# Tuning a minibinder against a Sulfurimonas TOBE domain

The target is a TOBE domain-containing protein from Sulfurimonas sp., and the sequence used may be just one domain of it. The starting design is a 77-residue minibinder. All structures and binding effects here are computed, not measured, and may be mistaken.

Target sequence: MNSIKTQITSISTLNNLNIIESKTHNDTLTMMSLDLPESLKKDSLVKLAIKPTNIMLAKEKIGAFSCENRLEAKIINIEKGELLCSITVEYLQSTLEAIITLNAANSMQLKVNEDITLLIKASDIYIKEILSAGELL

Starting design: MSEKAKRKVKRLKRMAQKRADAFREADSVQMKQLVIRLHGQPVNYLYSVLEDGLITQKQYDELVENHIKPVEKLFQQ

This is the structural model for those sequences.
């Protein structure tokens, strides 16, 4: 399962909807949630999870775009199947998998060691775990 | 079940209940559609608890029947 370690920076709530922002060294991430894990608060350390099919890839600079999360990563492996392609990327200390169609991968001419932008919608990220000093290992 | 597994199952039950409550309270088609999309989060969360070895396959199947499928049924009404 794809995961990224982040630190919560803000939680905004209206009715049942929560907009949660967090940070890594390089980026700020935004996510949507209908629940807040017990004890979640500003400065909590968390593992965020992302389904591989919910990661979009982009090679070129994008202008205005509504996708909230843009992470710069490097391709470290490409595994082409019959209909799908698994792209493994390194983002900071994390290894993440994206699954796209084979046709998309071929059209983009993706190569190992290439820089790539990960695009992830706020609705496609969730908190897998709240980390604590004794439990975060 | 370990204490860690019990906490994760308790969170799953809250995630499912929150989805049901949010769906019933939604006052627009767009909000109902968002709730349906966000139901993927508890589904994936529960599978990760199984993947991490914190629950058995039998426990996973029971949790799906008791907490995931009832919410999906609500979406179809």
């Amino acid at each position: 399962m794809n995961s990224i370690k982040t630190q919560i920076t803000s939680i905004s709530t209206l009715n049942n909807l929560n907009i949660i922002e967090s940070k890594t060294h390089n980026d700020t991430l935004t996510m949507m949630s209908l629940d807040l894990p017990e004890s979640l608060k500003k400065d909590s350390l968390v593992k965020l999870a992302i389904k591989p099919t919910n990661i979009m890839l982009a090679k070129e600079k994008i202008g205005a775009f509504s996708c909230e999360n843009r992470l710069e990563a490097k391709i470290i492996n490409i595994e082409k199947g019959e209909l799908l392609c698994s792209i493994t990327v390194e983002y900071l200390q994390s290894t993440l998998e994206a699954i796209i169609t084979l046709n998309a991968a071929n059209s983009m001419q993706l190569k190992v060691n290439e820089d790539i932008t990960l695009l992830i919608k706020a609705s496609d990220i969730y908190i897998k775990e709240i980390l604590s000093a004794g439990e975060l290992l | 079940m370990s204490e860690k597994a019990k906490r994760k199952v308790k969170r799953l039950k809250r995630m499912a209940q929150k989805r049901a409550d949010a769906f019933r309270e939604a006052d627009s088609v767009q909000m109902k559609q968002l709730v349906i999309r966000l139901h993927g989060q508890p589904v994936n969360y529960l599978y990760s608890v199984l993947e991490d070895g914190l629950i058995t396959q039998k426990q996973y199947d029971e949790l799906v029947e008791n907490h995931i499928k009832p919410v999906e049924k609500l979406f179809q009404q």

The binder sits against the target with two helices. Helix 1 lies along the target's Leu34–Pro37 loop, where binder Arg11 and Arg19 form salt bridges with Asp35. Helix 2 reaches the target's Ser123 and Asp124 and the strand carrying Tyr126 and Lys128. From that helix, Gln41 hydrogen-bonds to the backbone of target Met32, Ser123 and Ile125.

Each design applies one or two swaps to the current lead, the best binder so far.

## 1. Arg7Ile

Binder Arg7, on helix 1, makes no lasting contact with the target. The Arg7Ile variant is predicted to associate about as readily as the current lead. Isoleucine finds no partner either, so the position seems to contribute little. The swap is not kept.

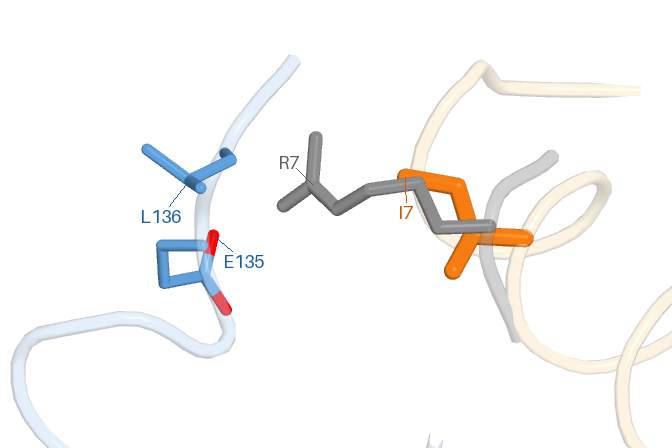
Arg7Ile near target Glu135 and Leu136, with the old side chain in gray, the new one in orange and target residues in blue. Only one of the repeated predictions is pictured each time, with dashes for its possible hydrogen bonds; the discussion ignores those that don't recur across predictions.

## 2. Asp52Asn

On helix 2, binder Asp52 forms a salt bridge with target Lys128. Here's the takeaway for Asp52Asn: predicted binding deteriorates. Asparagine only grazes the lysine, and binder Met15 loses contact with target Asp35. The two side chains are nearly the same shape, which points to the missing negative charge as the cause. Asp52 stays.

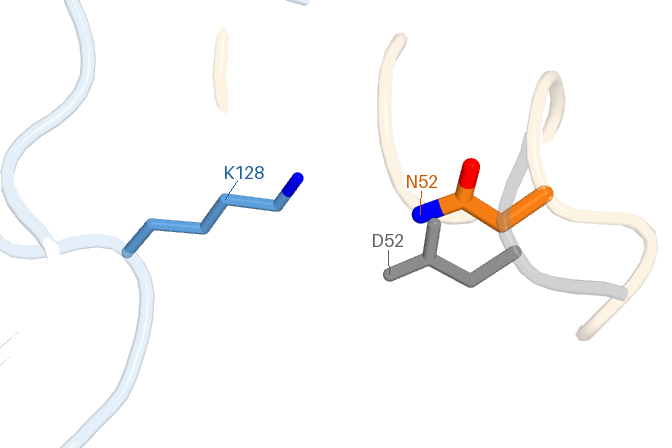
Asp52Asn beside target Lys128.

## 3. Tyr45Leu

Binder Tyr45, on helix 2, rests against target Tyr126 and Lys128. Here's my read on Tyr45Leu: probably a loss in predicted affinity. Leucine merely brushes target Tyr126, Ile127 and Lys128. It likely lacks the reach and flat face that let an aromatic ring cover this strand. Tyr45 stays.

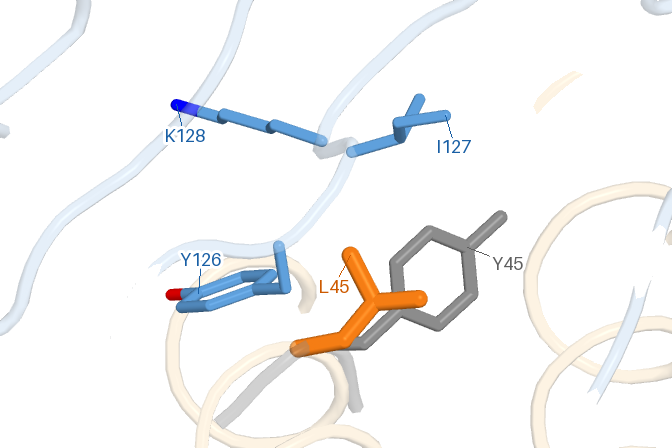
Tyr45Leu with target Tyr126, Ile127 and Lys128.

## 4. Arg37Val and Leu38Tyr

On helix 2, binder Arg37 hydrogen-bonds to target Ser123 and pairs with Asp124, though it lies near the like-charged Lys121. Binder Leu38 nestles against target Leu34 and Ser123.

The double variant is predicted to associate far less readily than the current lead. The model cannot place it reliably, so there are no new contacts to read. Valine cannot make arginine's polar bonds, and tyrosine may crowd leucine's space, but their effects cannot be separated. Both swaps are dropped.

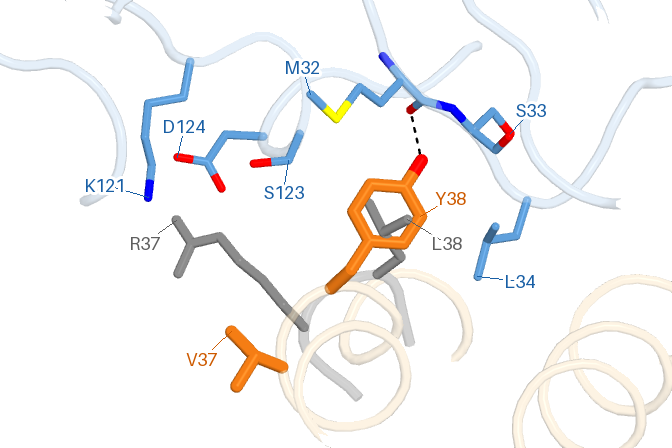
Arg37Val and Leu38Tyr with target Met32, Ser33, Leu34, Lys121, Ser123 and Asp124.

## 5. Ala22Pro and Asp52Tyr

Binder Ala22, on helix 1, sits against target Asn16 and Leu34, while binder Asp52 pairs with target Lys128. The takeaway for these swaps is that predicted binding deteriorates sharply, with no dependable bound arrangement. Proline tends to break helices, and tyrosine removes the charge that seemed useful in design 2. Either or both could be responsible, and neither is kept.

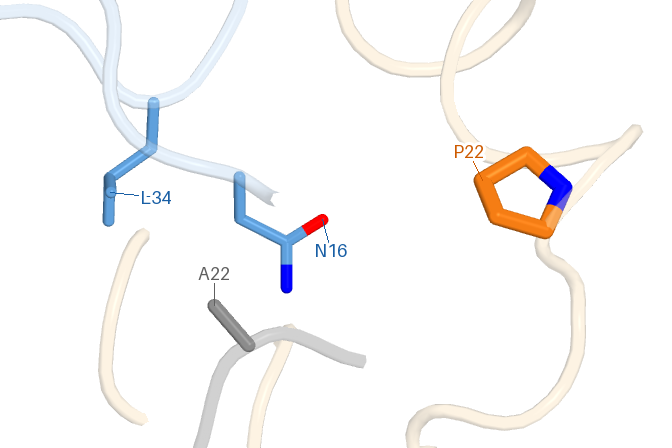
Ala22Pro near target Asn16 and Leu34, with the variant overlaid on the earlier design's pose.

## 6. Met15Ile

Binder Met15, on helix 1, leans on target Asp35. My read on Met15Ile is a probable loss in predicted affinity. The model is unsure how this variant docks, so contacts offer no explanation. A stiff, β-branched side chain may fit beside the loop less easily than flexible methionine. Met15 stays.

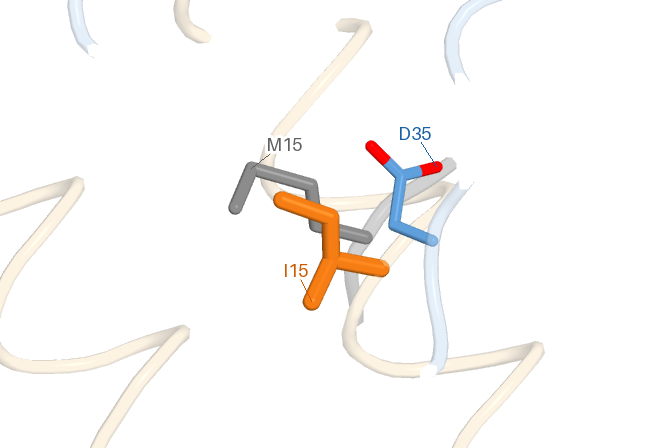
Met15Ile beside target Asp35.

## 7. Ser48Asp

Binder Ser48, on helix 2, makes only glancing contact with target Met1 and Lys128. The Ser48Asp variant is predicted to associate more readily than the current lead.

Aspartate settles against target Met1 and Tyr126 and hydrogen-bonds to the tyrosine. The slightly longer side chain appears to close a gap while supplying a good hydrogen-bond acceptor. This design becomes the current lead.

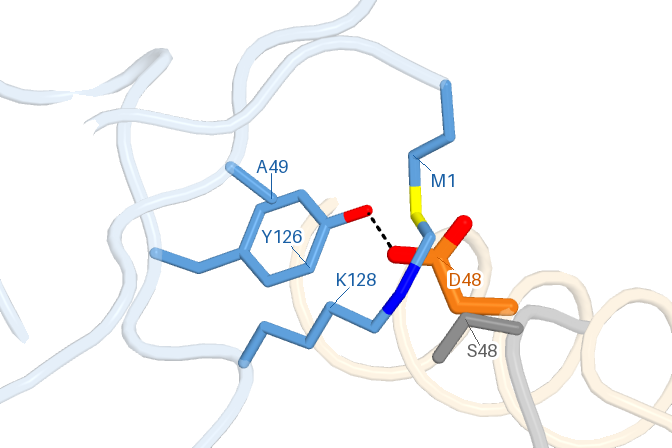
Ser48Asp among target Met1, Ala49, Tyr126 and Lys128.

## 8. Arg11Tyr

On helix 1, binder Arg11 pairs with target Asp35, touches Pro37 and hydrogen-bonds to the backbone of Ile127. Here's the takeaway for Arg11Tyr: predicted binding holds steady. Tyrosine hydrogen-bonds to Asp35 and lies against both it and Pro37. Those contacts plausibly offset the lost salt bridge and backbone bond. The lead keeps Arg11.

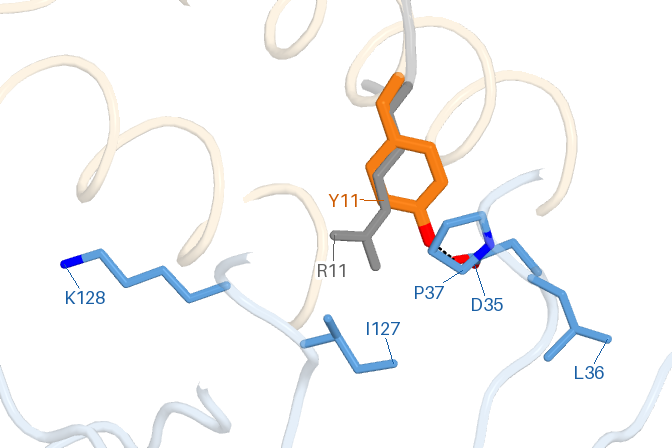
Arg11Tyr with target Asp35, Leu36, Pro37, Ile127 and Lys128.

## 9. Val35Met and Arg37Thr

On helix 2, binder Val35 touches target Leu34, and binder Arg37 bonds with target Ser123 and Asp124. My read on this pair: probably a loss in predicted affinity.

Methionine preserves the Leu34 contact, but threonine hardly reaches Ser123. Elsewhere, binder Lys8 gains a salt bridge with target Glu129, and binder Asn44 gains a backbone hydrogen bond with target Tyr126. Losing arginine's bonds is a plausible cause, though the methionine may share the blame. Neither swap is kept.

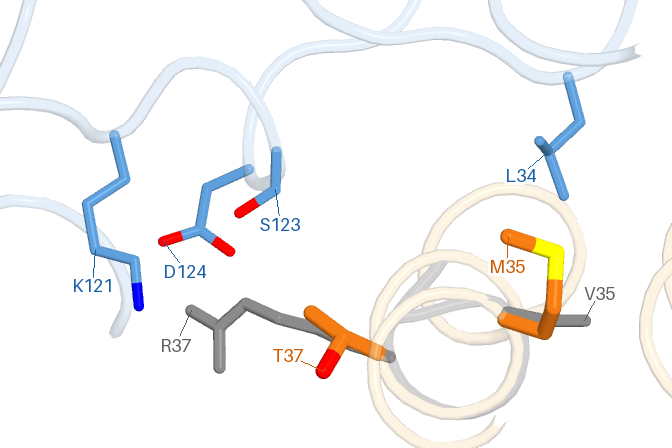
Val35Met and Arg37Thr with target Leu34, Lys121, Ser123 and Asp124.

## 10. Lys8Leu

In the current lead, binder Lys8 on helix 1 hydrogen-bonds to the backbone of target Lys128. The Lys8Leu variant is predicted to associate less readily. Leucine has no side-chain donor and does not engage the target, and binder Tyr45 loses its hold on target Tyr126 and Lys128. The lysine may help seat the binder along this strand, and it stays.

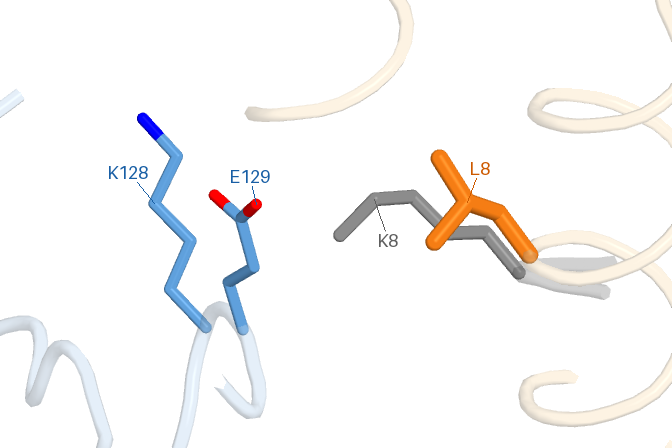
Lys8Leu near target Lys128 and Glu129.

## 11. Leu34Gln

The binder's own Leu34, on helix 2, just skims target Met32. The takeaway for Leu34Gln is that predicted binding deteriorates.

Glutamine gets no firmer grip. Binder Leu38 gains contact with target Met32, and binder Asn44 gains a backbone bond with target Tyr126. However, binder Arg37 loses its salt bridge to target Asp124, and binder Tyr45 slips off target Lys128. A polar amide may suit this greasy spot poorly and shift the helix. The swap is dropped.

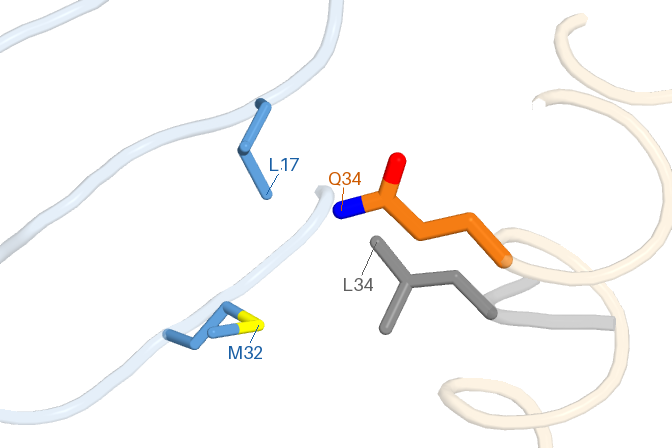
Leu34Gln near target Leu17 and Met32.

## 12. Arg37His

Binder Arg37 bonds with target Ser123 and Asp124, close to the positive Lys121. Here's my read on Arg37His: probably no real difference in predicted affinity.

Histidine hydrogen-bonds to both Ser123 and Asp124, while binder Asn44 picks up contact with target Met1 and a backbone bond with target Tyr126. The charge at position 37 thus seems dispensable if the hydrogen bonds survive. That fits the poorer showing of the valine and threonine designs, although each carried a second swap. The lead keeps Arg37.

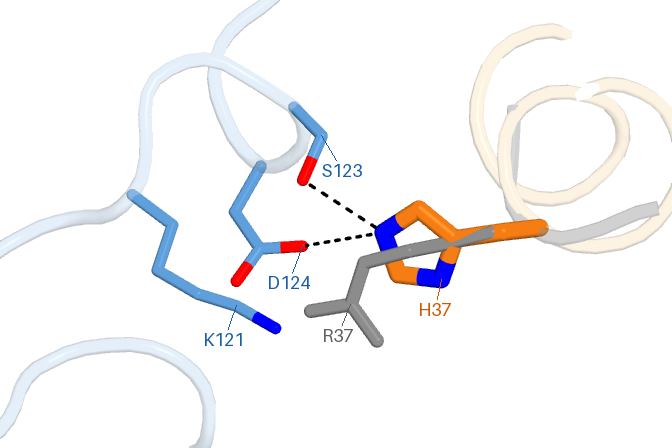
Arg37His with target Lys121, Ser123 and Asp124.

## 13. Lys8Val

Binder Lys8 donates a hydrogen bond to the backbone of target Lys128. The Lys8Val variant is predicted to associate less readily than the current lead.

Valine makes no lasting contact. Binder Lys10 gains a salt bridge with target Glu38, but binder Lys4 and Arg11 lose theirs with target Glu129 and Asp35. Binder Tyr45 again leaves target Lys128. Together with design 10, this suggests that position 8 needs a long hydrogen-bond donor. Lys8 stays.

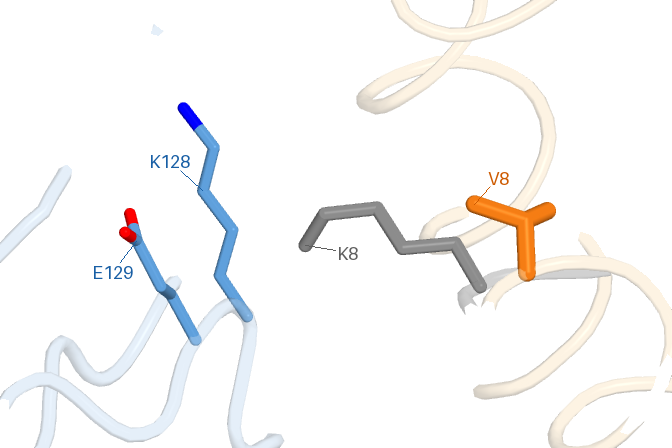
Lys8Val near target Lys128 and Glu129.

## 14. Arg14Lys and Leu34Met

Binder Arg14, on helix 1, hydrogen-bonds to the backbone of target Leu36, and binder Leu34 skims target Met32. Here's the takeaway for these swaps: predicted binding improves.

The new methionine fits against target Met32. Lys14 makes no persistent contact, and binder Met15 comes away from target Asp35. A long nonpolar side chain may supply packing that neither leucine nor glutamine managed, but neither swap is tested alone, so the credit is unresolved. Both enter the current lead.

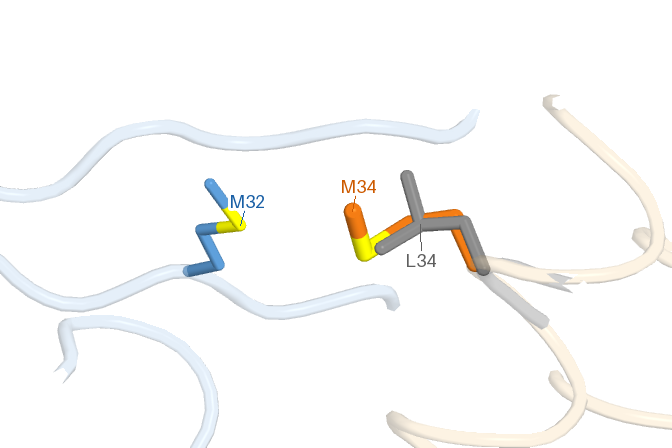
Leu34Met beside target Met32.

## 15. Asn44Asp

Binder Asn44, on helix 2, rests on target Tyr126. My read on Asn44Asp is that predicted affinity probably stays about the same.

Aspartate keeps that contact, adds a backbone bond with Tyr126 and forms a salt bridge with target Lys51. Binder Lys8 pairs with target Glu129, while binder Asp48 trades its packing against target Tyr126 for packing and a salt bridge with Lys128. The trade, or the cost of stripping water from charges, may cancel the gains. Asn44 stays.

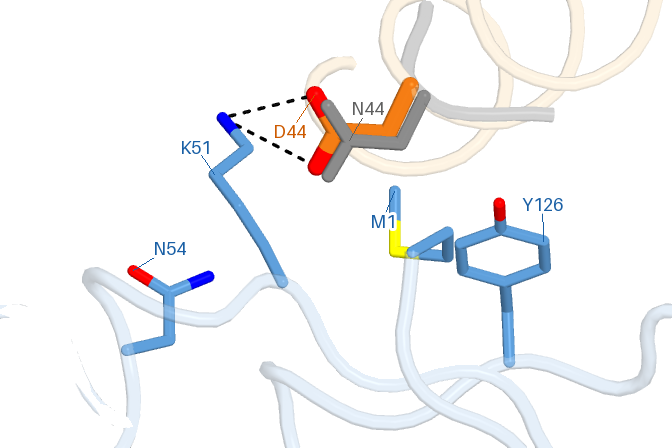
Asn44Asp among target Met1, Lys51, Asn54 and Tyr126.

## 16. Arg19Ser

Binder Arg19, on helix 1, lies against target Leu34 and forms a salt bridge with Asp35. The Arg19Ser variant is predicted to associate more readily than the current lead.

Serine only brushes Leu34, and the salt bridge is gone. However, binder Met15 regains contact with target Asp35, as does binder Ala22 with target Leu34. Removing a bulky side chain may let helix 1 settle against the loop, while binder Arg11 still pairs with Asp35. The swap is kept.

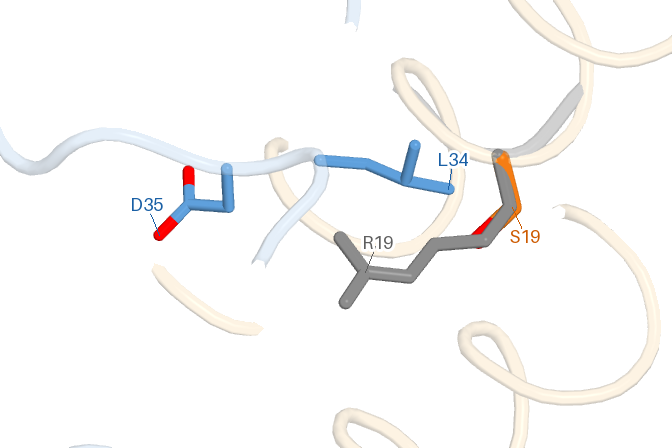
Arg19Ser beside target Leu34 and Asp35.

## The final design

Design 16 is the best overall, carrying Arg14Lys, Arg19Ser, Leu34Met and Ser48Asp. It is predicted to bind far better than the starting design, and its interface is modelled with confidence.

Final design: MSEKAKRKVKRLKKMAQKSADAFREADSVQMKQMVIRLHGQPVNYLYDVLEDGLITQKQYDELVENHIKPVEKLFQQ

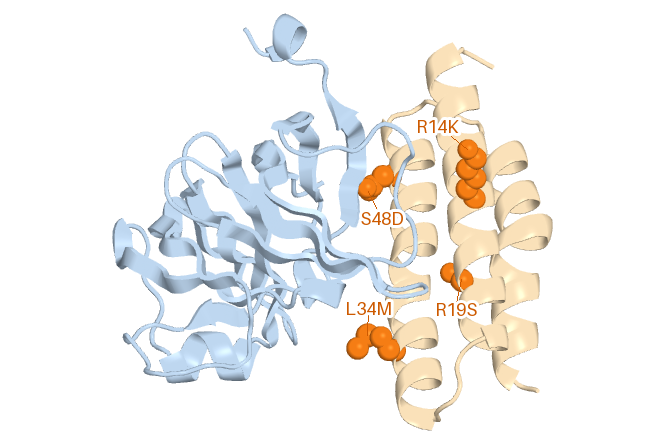
The final complex, with the target in pale blue, the binder in pale orange and side chains that differ from the start as orange spheres.

## What this target wants

Along the target's Tyr126–Glu129 strand, the predictions favor a binder with a long hydrogen-bond donor at position 8, an aromatic ring at 45 and aspartates at 48 and 52. Binder Gln41 and Lys4 also bond to the target in the final design, though neither is varied here.

Near target Met32 and Leu34, the favored design has nonpolar side chains: Ala22, Met34, Val35 and Leu38. Met34 is supported only in combination with Lys14. Beside target Asp35, the predictions favor flexible methionine at binder position 15 and small serine at 19. Arginine or tyrosine serves at 11, and arginine or histidine at 37, where hydrogen bonds to target Ser123 and Asp124 appear to matter.

The predictions disfavor aliphatic residues at binder position 8, isoleucine at 15, glutamine at 34, leucine at 45 and a neutralized 52. Proline at 22, tyrosine at 38 and short side chains at 37 are suspect, but are seen only in paired swaps. Salt bridges are best judged by what happens around them, since adding one at 44 brings no predicted gain and the binder is expected to do better without the one at 19.